Engineering a nanobody against a Coriobacteriia transcriptional regulator

A tyrosine on one of the target's loops is the landmark of this site, with the nanobody's framework, CDR2 and CDR3 all gathered around it. The target is a transcriptional regulator from Coriobacteriia, possibly just one domain of it. Nothing here has been tested at the bench: the structures and all effects on binding are model predictions.

Target sequence: MAYDFKKEFRELYRPSGKPGVVTVPPMSYVAVRGKGDPNAEGGEYQNALPLLYGVAYAIKMSKKGPREIEGYFDFVVPPLEGFWWQDRADGGIDYARKDDFNFISCIRLPDFVTREDFDWAVSEAAAKKKLDFSAVELLRVD

Starting nanobody: DVQLVESGGGLVQPGGSLRLSCAASESLFEYFFWAWYRQGPGEQRELVAVIMPPDRTDYADSVKGRFTISRDNAKNMVYLLMSNLRPEDTAVYYCNRIFGDPWGQGTQVTVSS

Predicted complex (target, then binder):
Amino acid sequence: MAYDFKKEFRELYRPSGKPGVVTVPPMSYVAVRGKGDPNAEGGEYQNALPLLYGVAYAIKMSKKGPREIEGYFDFVVPPLEGFWWQDRADGGIDYARKDDFNFISCIRLPDFVTREDFDWAVSEAAAKKKLDFSAVELLRVD
Amino acid sequence: DVQLVESGGGLVQPGGSLRLSCAASESLFEYFFWAWYRQGPGEQRELVAVIMPPDRTDYADSVKGRFTISRDNAKNMVYLLMSNLRPEDTAVYYCNRIFGDPWGQGTQVTVSS
């Protein structure tokens, strides 16, 4: 059975009704930062999707391939997460200003992923998809 | 090519509740911003609620605390749960992607004693 982040860390994704202390483990993500209209075909947001999933699936599918990742376990690719904002003096969002969005889109990676594993996954995904992966980064959050 | 079908409107007394539904024919449904808008008689269409990936929401000040937007990615459905309805909430309600075109027919909500 593949590891499922939402099932294993349920209290992080869906808060319980009881008071308590939640220990937040370190988290790693494949991420892309960008700008522009989130619904634009060919825009940076939509173009980031195949980059993110390409890397995440390269790591997941390494179980079948030539690279042996130390500490690997099979997992379900988690849902896309996103952070959205505009550069406004009031700190708010004007939803009529479609081109003024900034974003970070990310997918959580398992803790076994090293920088070397990530770099391999980016190269593997780039070879398969023939897309520009230069915007892809490894984001670590404590 | 996007089809939007709103439903769940009706006549309700002040203080009542309604749940609006929106069926969207969109293959990238979970990756778009979805929104509810409303248009009162003689008024411009106004943004009421937004849901952004994965599930961040935002609301017009006039409906905060009373309305809840949600979605079901498996069914390509957007919802608007409206509670503590007021006469000023009377409008045709529409769903769409943010900046989307075309529009559905909407669903009428009438709040009247």
């Amino acid at each position: 059975m593949a590891y499922d982040f939402k099932k294993e860390f349920r209290e992080l994704y869906r808060p319980s009704g009881k008071p308590g202390v939640v220990t937040v483990p370190p988290m790693s993500y494949v991420a892309v930062r960008g700008k522009g209209d989130p619904n634009a075909e060919g825009g940076e947001y939509q173009n980031a999707l195949p980059l993110l999933y390409g890397v995440a699936y390269a790591i997941k599918m390494s179980k079948k391939g030539p690279r042996e990742i130390e500490g690997y376990f099979d997992f379900v690719v988690p849902p896309l997460e996103g952070f959205w904002w505009q550069d406004r003096a009031d700190g708010g969002i004007d939803y009529a200003r479609k081109d003024d969005f900034n974003f970070i889109s990310c997918i959580r990676l398992p803790d076994f992923v090293t920088r070397e594993d990530f770099d391999w996954a980016v190269s593997e995904a780039a070879a398969k998809k023939k897309l520009d992966f230069s915007a892809v980064e490894l984001l670590r959050v404590d | 090519d996007v089809q939007l079908v709103e439903s769940g409107g009706g006549l309700v007394q002040p203080g009542g509740s309604l749940r609006l539904s929106c069926a969207a024919s969109e293959s990238l449904f979970e990756y778009f911003f979805w929104a509810w808008y409303r248009q009162g008689p003689g008024e411009q269409r106004e943004l009421v609620a937004v849901i952004m990936p994965p599930d961040r929401t935002d609301y017009a000040d006039s409906v905060k605390g009373r309305f809840t937007i949600s979605r079901d990615n498996a069914k390509n459905m957007v919802y608007l749960l409206m509670s503590n309805l007021r006469p000023e909430d009377t409008a045709v309600y529409y769903c769409n992607r943010i900046f989307g075109d075309p529009w559905g027919q909407g669903t009428q909500v009438t709040v009247s004693s």

Numbering runs sequentially along each chain, without an antibody scheme. The landmark is target Tyr95; nearby are target Pro38, Asn39 and Phe101 in loops, Gly82 and Trp84 on a strand, and Tyr45, Leu49 and Tyr53 in helices. Mutations are always in the binder, and each variant is built on and compared with the baseline, the best design so far.

1. p.Pro54Asn replaces a CDR2 proline resting against target Glu81. It is expected to reduce affinity. Asn54 hydrogen-bonds to the backbone of target Gly82 and packs against Trp84, so the contacts alone do not explain the drop; losing proline's rigidity may be the cost.

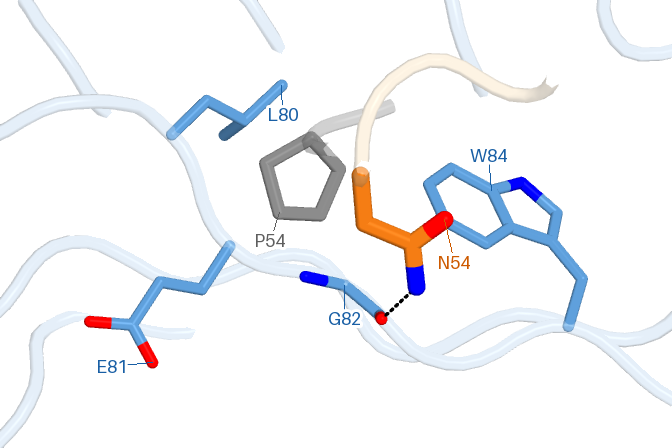
p.Pro54Asn near target Glu81, Gly82 and Trp84, with the old side chain gray, the new one orange and target residues blue. The close-ups each come from a single predicted structure, whose polar contacts are dashed; the text follows the consensus of the predictions, so the two can differ.

2. p.Pro54Arg puts a long cation in place of the same proline beside target Glu81. By the model, this variant is far less likely to bind. No reliable pose emerges, suggesting that a nearby acid cannot compensate for extra bulk and a looser turn.

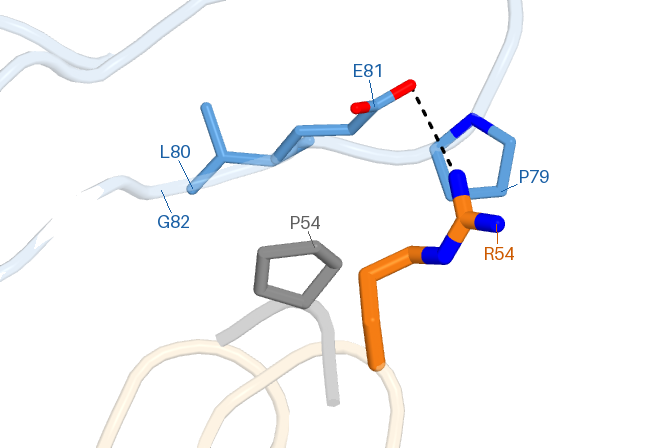
p.Pro54Arg beside target Pro79, Leu80, Glu81 and Gly82.

3. p.Phe32Ile/p.Asp58Lys/p.Ile98Thr/p.Phe99Tyr touches all three CDRs. Binder Phe32 and Ile98 contact target Asn39, while Asp58, Ile98 and Phe99 surround target Tyr95. The set is predicted to be very harmful, and the model cannot place the binder with confidence. Losing Asp58's hydrogen bond to that tyrosine is one unisolated suspect.

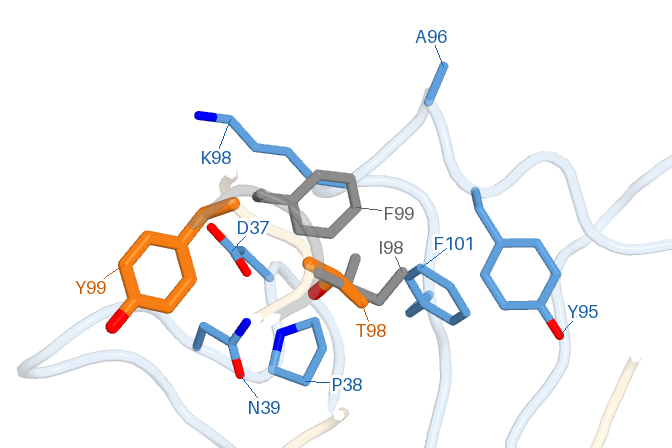
p.Phe99Tyr and p.Ile98Thr overlaid on the earlier pose, near target Asn39, Tyr95 and Phe101.

4. p.Tyr31Pro/p.Phe32Asn/p.Phe33Ile/p.Phe99Gly removes four rings, which respectively touch the target's helices, its Asn39, its Pro38/Trp84/Phe101 patch and its Tyr95 loop. Expected affinity falls sharply, with no dependable pose. Probably too much packing surface goes at once, though no single mutation can be blamed.

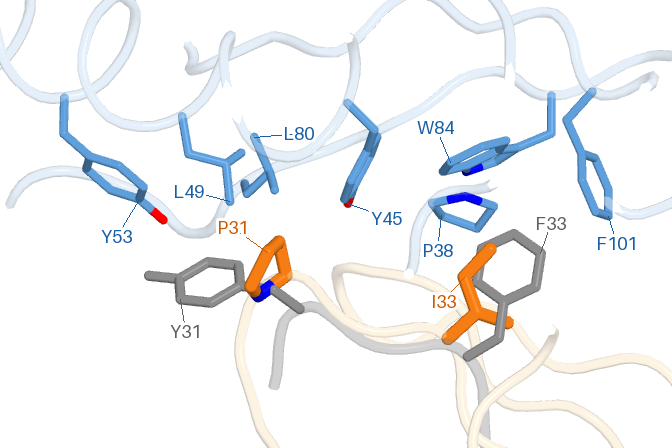
p.Tyr31Pro and p.Phe33Ile among target Pro38, Tyr45, Tyr53 and Trp84.

5. p.Arg56Leu swaps a CDR2 arginine that hydrogen-bonds to the backbone of target Trp84. The prediction is that it is harmless, but no gain, so the baseline stays. Leu56 only grazes target Gly82, which suggests the bond contributes little.

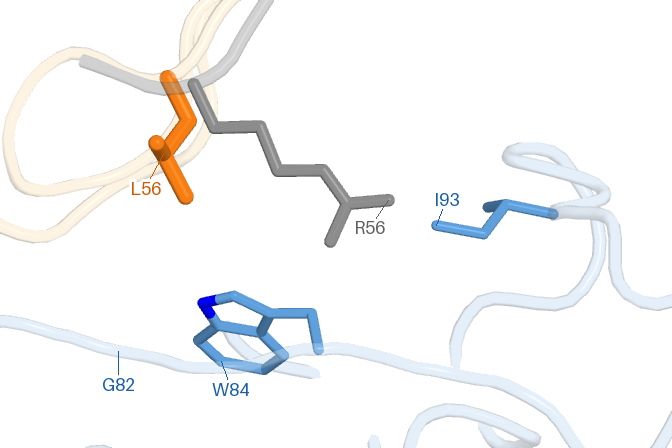
p.Arg56Leu near target Gly82, Trp84 and Ile93.

6. p.Phe99Gly deletes the CDR3 ring lying against target Tyr95, Ala96, Lys98 and Phe101. This is expected to enhance affinity, and it becomes the baseline. Gly99 hardly touches the target, but binder Ile98 trades its backbone hydrogen bond with target Asn39 for one with target Lys98, and binder Phe33 picks up a backbone bond to that asparagine. The ring may have kept the loops from seating well.

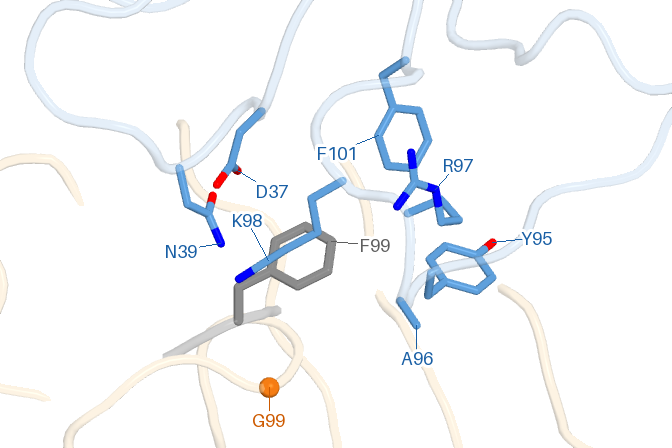
p.Phe99Gly beside target Tyr95, Ala96, Lys98 and Phe101.

7. p.Tyr31Phe removes the hydroxyl from a CDR1 ring that contacts target Tyr45, Leu49, Tyr53 and Leu80. Predicted affinity is about unchanged, and Tyr31 stays. Phe31 loses the hydrogen bond to target Tyr53 but keeps most packing and the backbone bond to target Tyr45, so the ring appears to matter more than its hydroxyl.

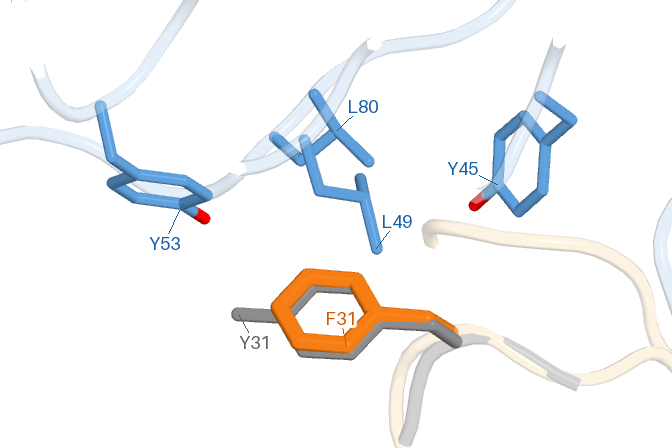
p.Tyr31Phe against target Tyr45, Leu49, Tyr53 and Leu80.

8. p.Pro53Lys changes a CDR2 proline that only brushes target Tyr45, Gly82 and Trp84. The model finds binding far less likely and settles on no pose. Despite its light contacts, proline may shape the turn in a space too tight for lysine.

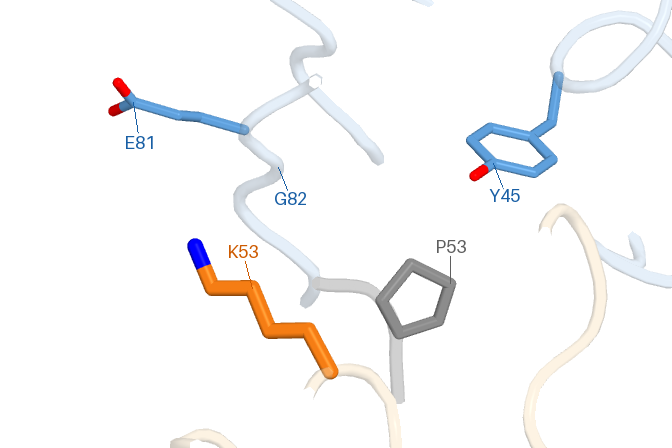
p.Pro53Lys overlaid on the earlier pose, near target Tyr45, Glu81 and Gly82.

9. p.Tyr31Asn/p.Phe33Tyr/p.Arg56Asn/p.Arg97Ile alters the CDR1 rings on the target's helices and Trp84 patch, plus two arginines with marginal contacts. A large reduction in affinity is expected, and the pose is uncertain. Adding polarity to both greasy contacts is a plausible cause, although the mutations cannot be separated.

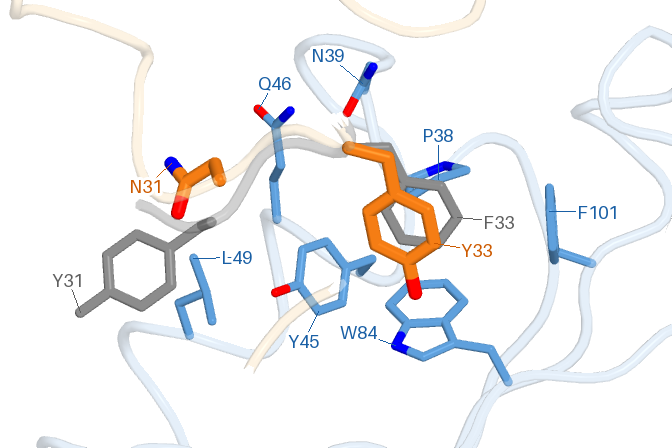
p.Phe33Tyr and p.Tyr31Asn overlaid on the earlier pose, near target Pro38, Tyr45, Leu49 and Trp84.

10. p.Phe33Glu substitutes an acid for the ring nestled among target Pro38, Trp84 and Phe101. It is predicted to be severely harmful. No trustworthy complex forms, probably because burying a carboxylate among nonpolar rings strips away its water without supplying a partner.

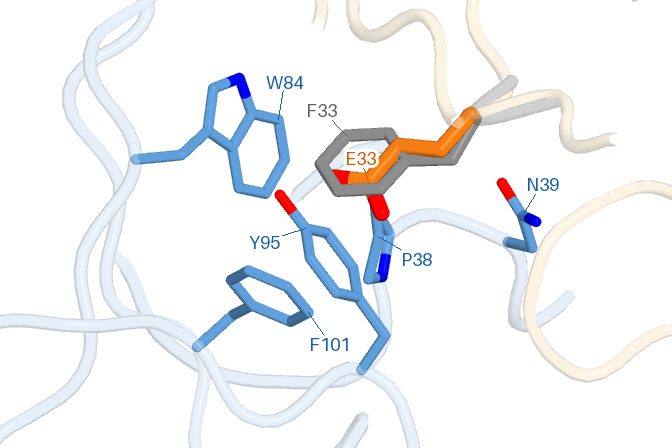
p.Phe33Glu overlaid on the earlier pose, near target Pro38, Trp84 and Phe101.

11. p.Val50Lys/p.Met52Tyr/p.Pro53Ile/p.Ile98Gln replaces binder Val50 and Ile98, which pack against target Tyr95, along with the lightly engaged Met52 and Pro53. This variant is much less likely to bind, by the model, and has no credible pose. Polar groups may spoil the tyrosine's hydrophobic cradle, but the lost proline could also matter.

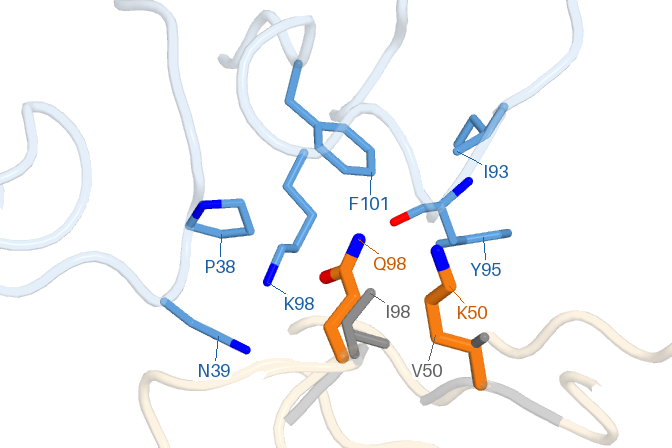
p.Ile98Gln and p.Val50Lys overlaid on the earlier pose, around target Tyr95, Lys98 and Phe101.

12. p.Phe33Leu offers a smaller hydrophobe in place of the ring touching target Pro38, Trp84 and Phe101. It is predicted to be helpful and joins Gly99 in the baseline. Leu33 keeps only the first two contacts, and the hydrogen bonds to target Asn39 and Tyr53 go. However, binder Met52 reaches target Trp84, Pro53 bonds backbone to backbone with target Gly82, and Pro54 meets target Pro79. CDR2 seems to settle closer.

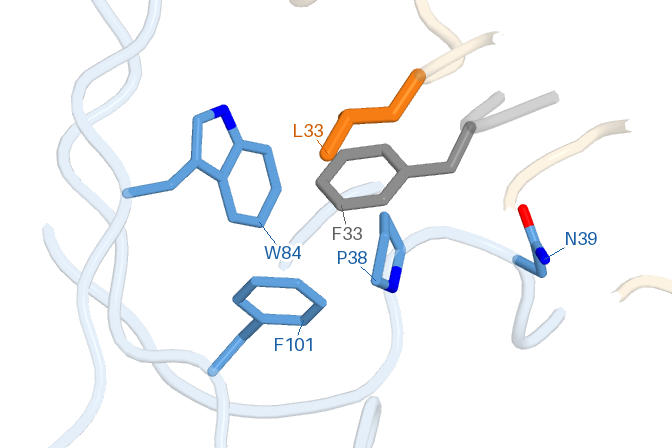
p.Phe33Leu among target Pro38, Asn39, Trp84 and Phe101.

13. p.Pro54Asn is tried on this baseline, where the proline touches target Pro79 and Glu81. It is expected to reduce affinity greatly. Asn54 merely skims target Gly82, and binder Pro53 loses its bond to that glycine while gaining contact with target Trp84. This arrangement of the turn may depend on both prolines.

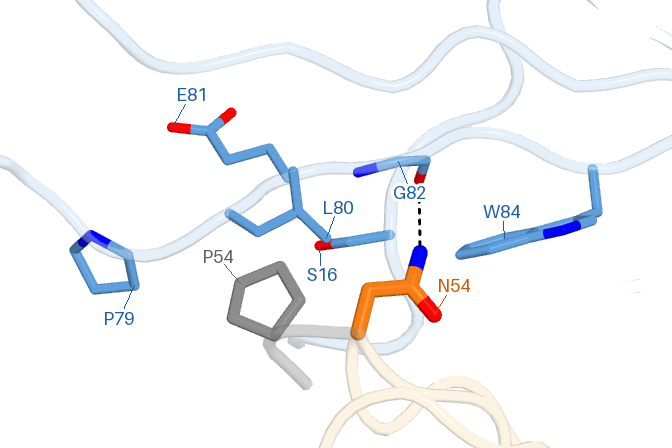
p.Pro54Asn near target Pro79, Glu81, Gly82 and Trp84.

14. p.Ile98Leu moves the branch point of the CDR3 side chain touching target Tyr95 and Lys98. The model makes binding less likely. Leu98 adds target Phe101 and Leu33 gains a backbone bond to target Asn39, but CDR2 loses its Gly82 bond and Pro79 contact on the target. A better local fit may pull CDR2 out of position.

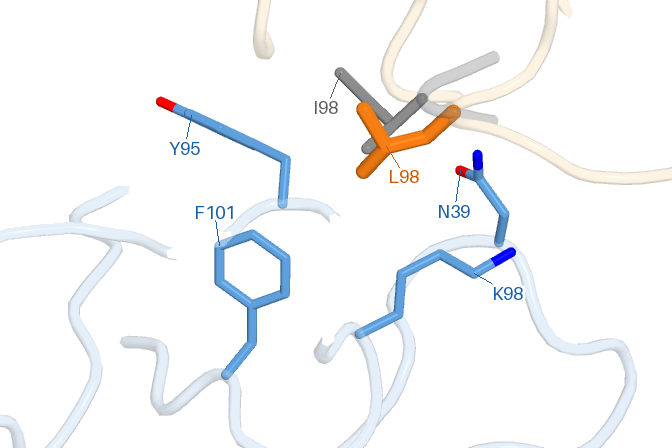
p.Ile98Leu beside target Asn39, Tyr95, Lys98 and Phe101.

15. p.Leu33Phe/p.Pro54Asn/p.Asp55Gly/p.Ile98Leu changes the binder's contacts with target Pro38 and Trp84, Pro79 and Glu81, and Tyr95 and Lys98; binder Asp55 has no lasting contact. Together they are expected to enhance affinity, and all four enter the baseline. Phe33 spans target Pro38, Trp84, Tyr95 and Phe101, Asn54 takes over from Pro53 in bonding to target Gly82, and Tyr31 regains its bond to target Tyr53. Asn54 and Leu98 were each predicted to be harmful alone, so context evidently matters. Gly55, still without contacts, may let the turn accommodate asparagine, but no variant isolates it.

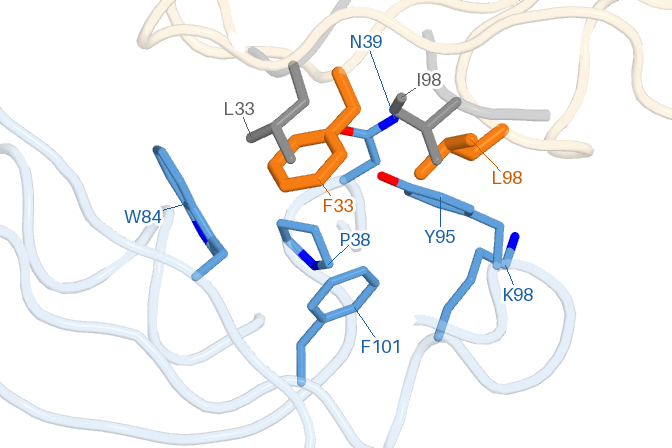
p.Leu33Phe and p.Ile98Leu among target Pro38, Trp84, Tyr95 and Phe101.

16. p.Phe32Tyr/p.Phe33Ile/p.Asn54Val/p.Arg56Leu alters binder Phe32 on target Asn39 and Gln46, Phe33 in the hydrophobic patch, Asn54 on target Gly82 and the peripheral Arg56. The predicted effect is strongly harmful, so the baseline holds. Ile33 packs against only target Pro38, Val54 cannot make asparagine's side-chain bond, and positions 33, 53 and 54 all leave target Trp84. That combined loss probably explains it.

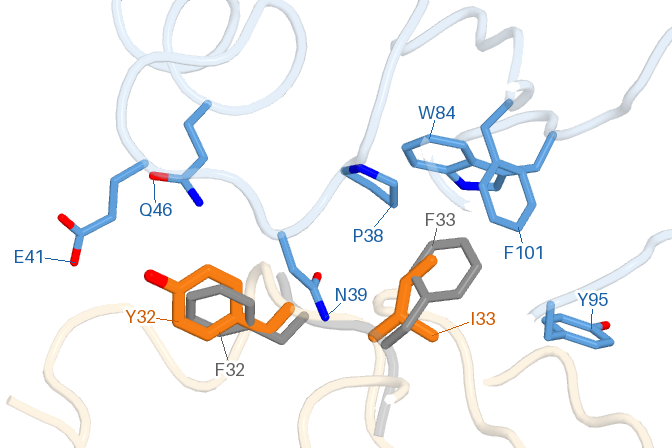
p.Phe33Ile and p.Phe32Tyr near target Pro38, Asn39, Gln46 and Trp84.

The best design overall is variant 15, which differs from the start by p.Pro54Asn/p.Asp55Gly/p.Ile98Leu/p.Phe99Gly. It is far more likely to bind, by the model, and its interface is predicted with confidence.

Final nanobody: DVQLVESGGGLVQPGGSLRLSCAASESLFEYFFWAWYRQGPGEQRELVAVIMPNGRTDYADSVKGRFTISRDNAKNMVYLLMSNLRPEDTAVYYCNRLGGDPWGQGTQVTVSS

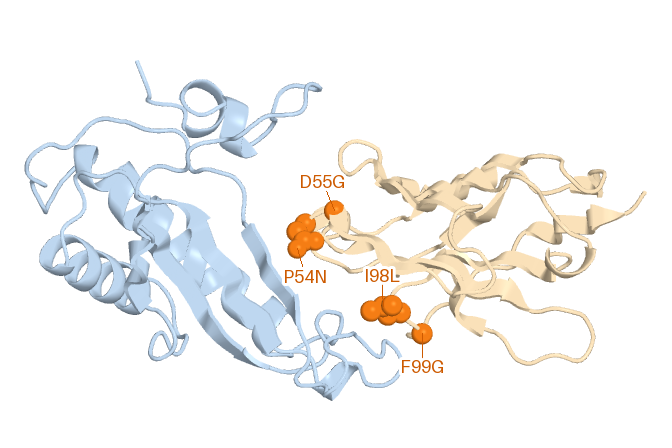
The final complex, with the target pale blue, the binder pale orange and side chains that differ from the start as orange spheres.

For this target, the predictions favor a hydrophobic core edged with hydrogen bonds, many involving the backbone. Binder position 33 wants phenylalanine or leucine against target Pro38 and Trp84, depending on its neighbors. Position 31 suits an aromatic ring on the target's helices, with the hydroxyl optional. Target Tyr95 stays cradled by binder Leu47, Val50 and an aliphatic residue at 98, with Asp58 supplying a hydrogen bond. Glycine is favored over phenylalanine at 99, while 56 tolerates leucine. In CDR2, keep Pro53 and treat the turn as a unit, since Asn54 is favored only alongside the other mutations of variant 15. Avoid an acid at 33, long cations at 53 or 54, and stripping several aromatic contacts at once.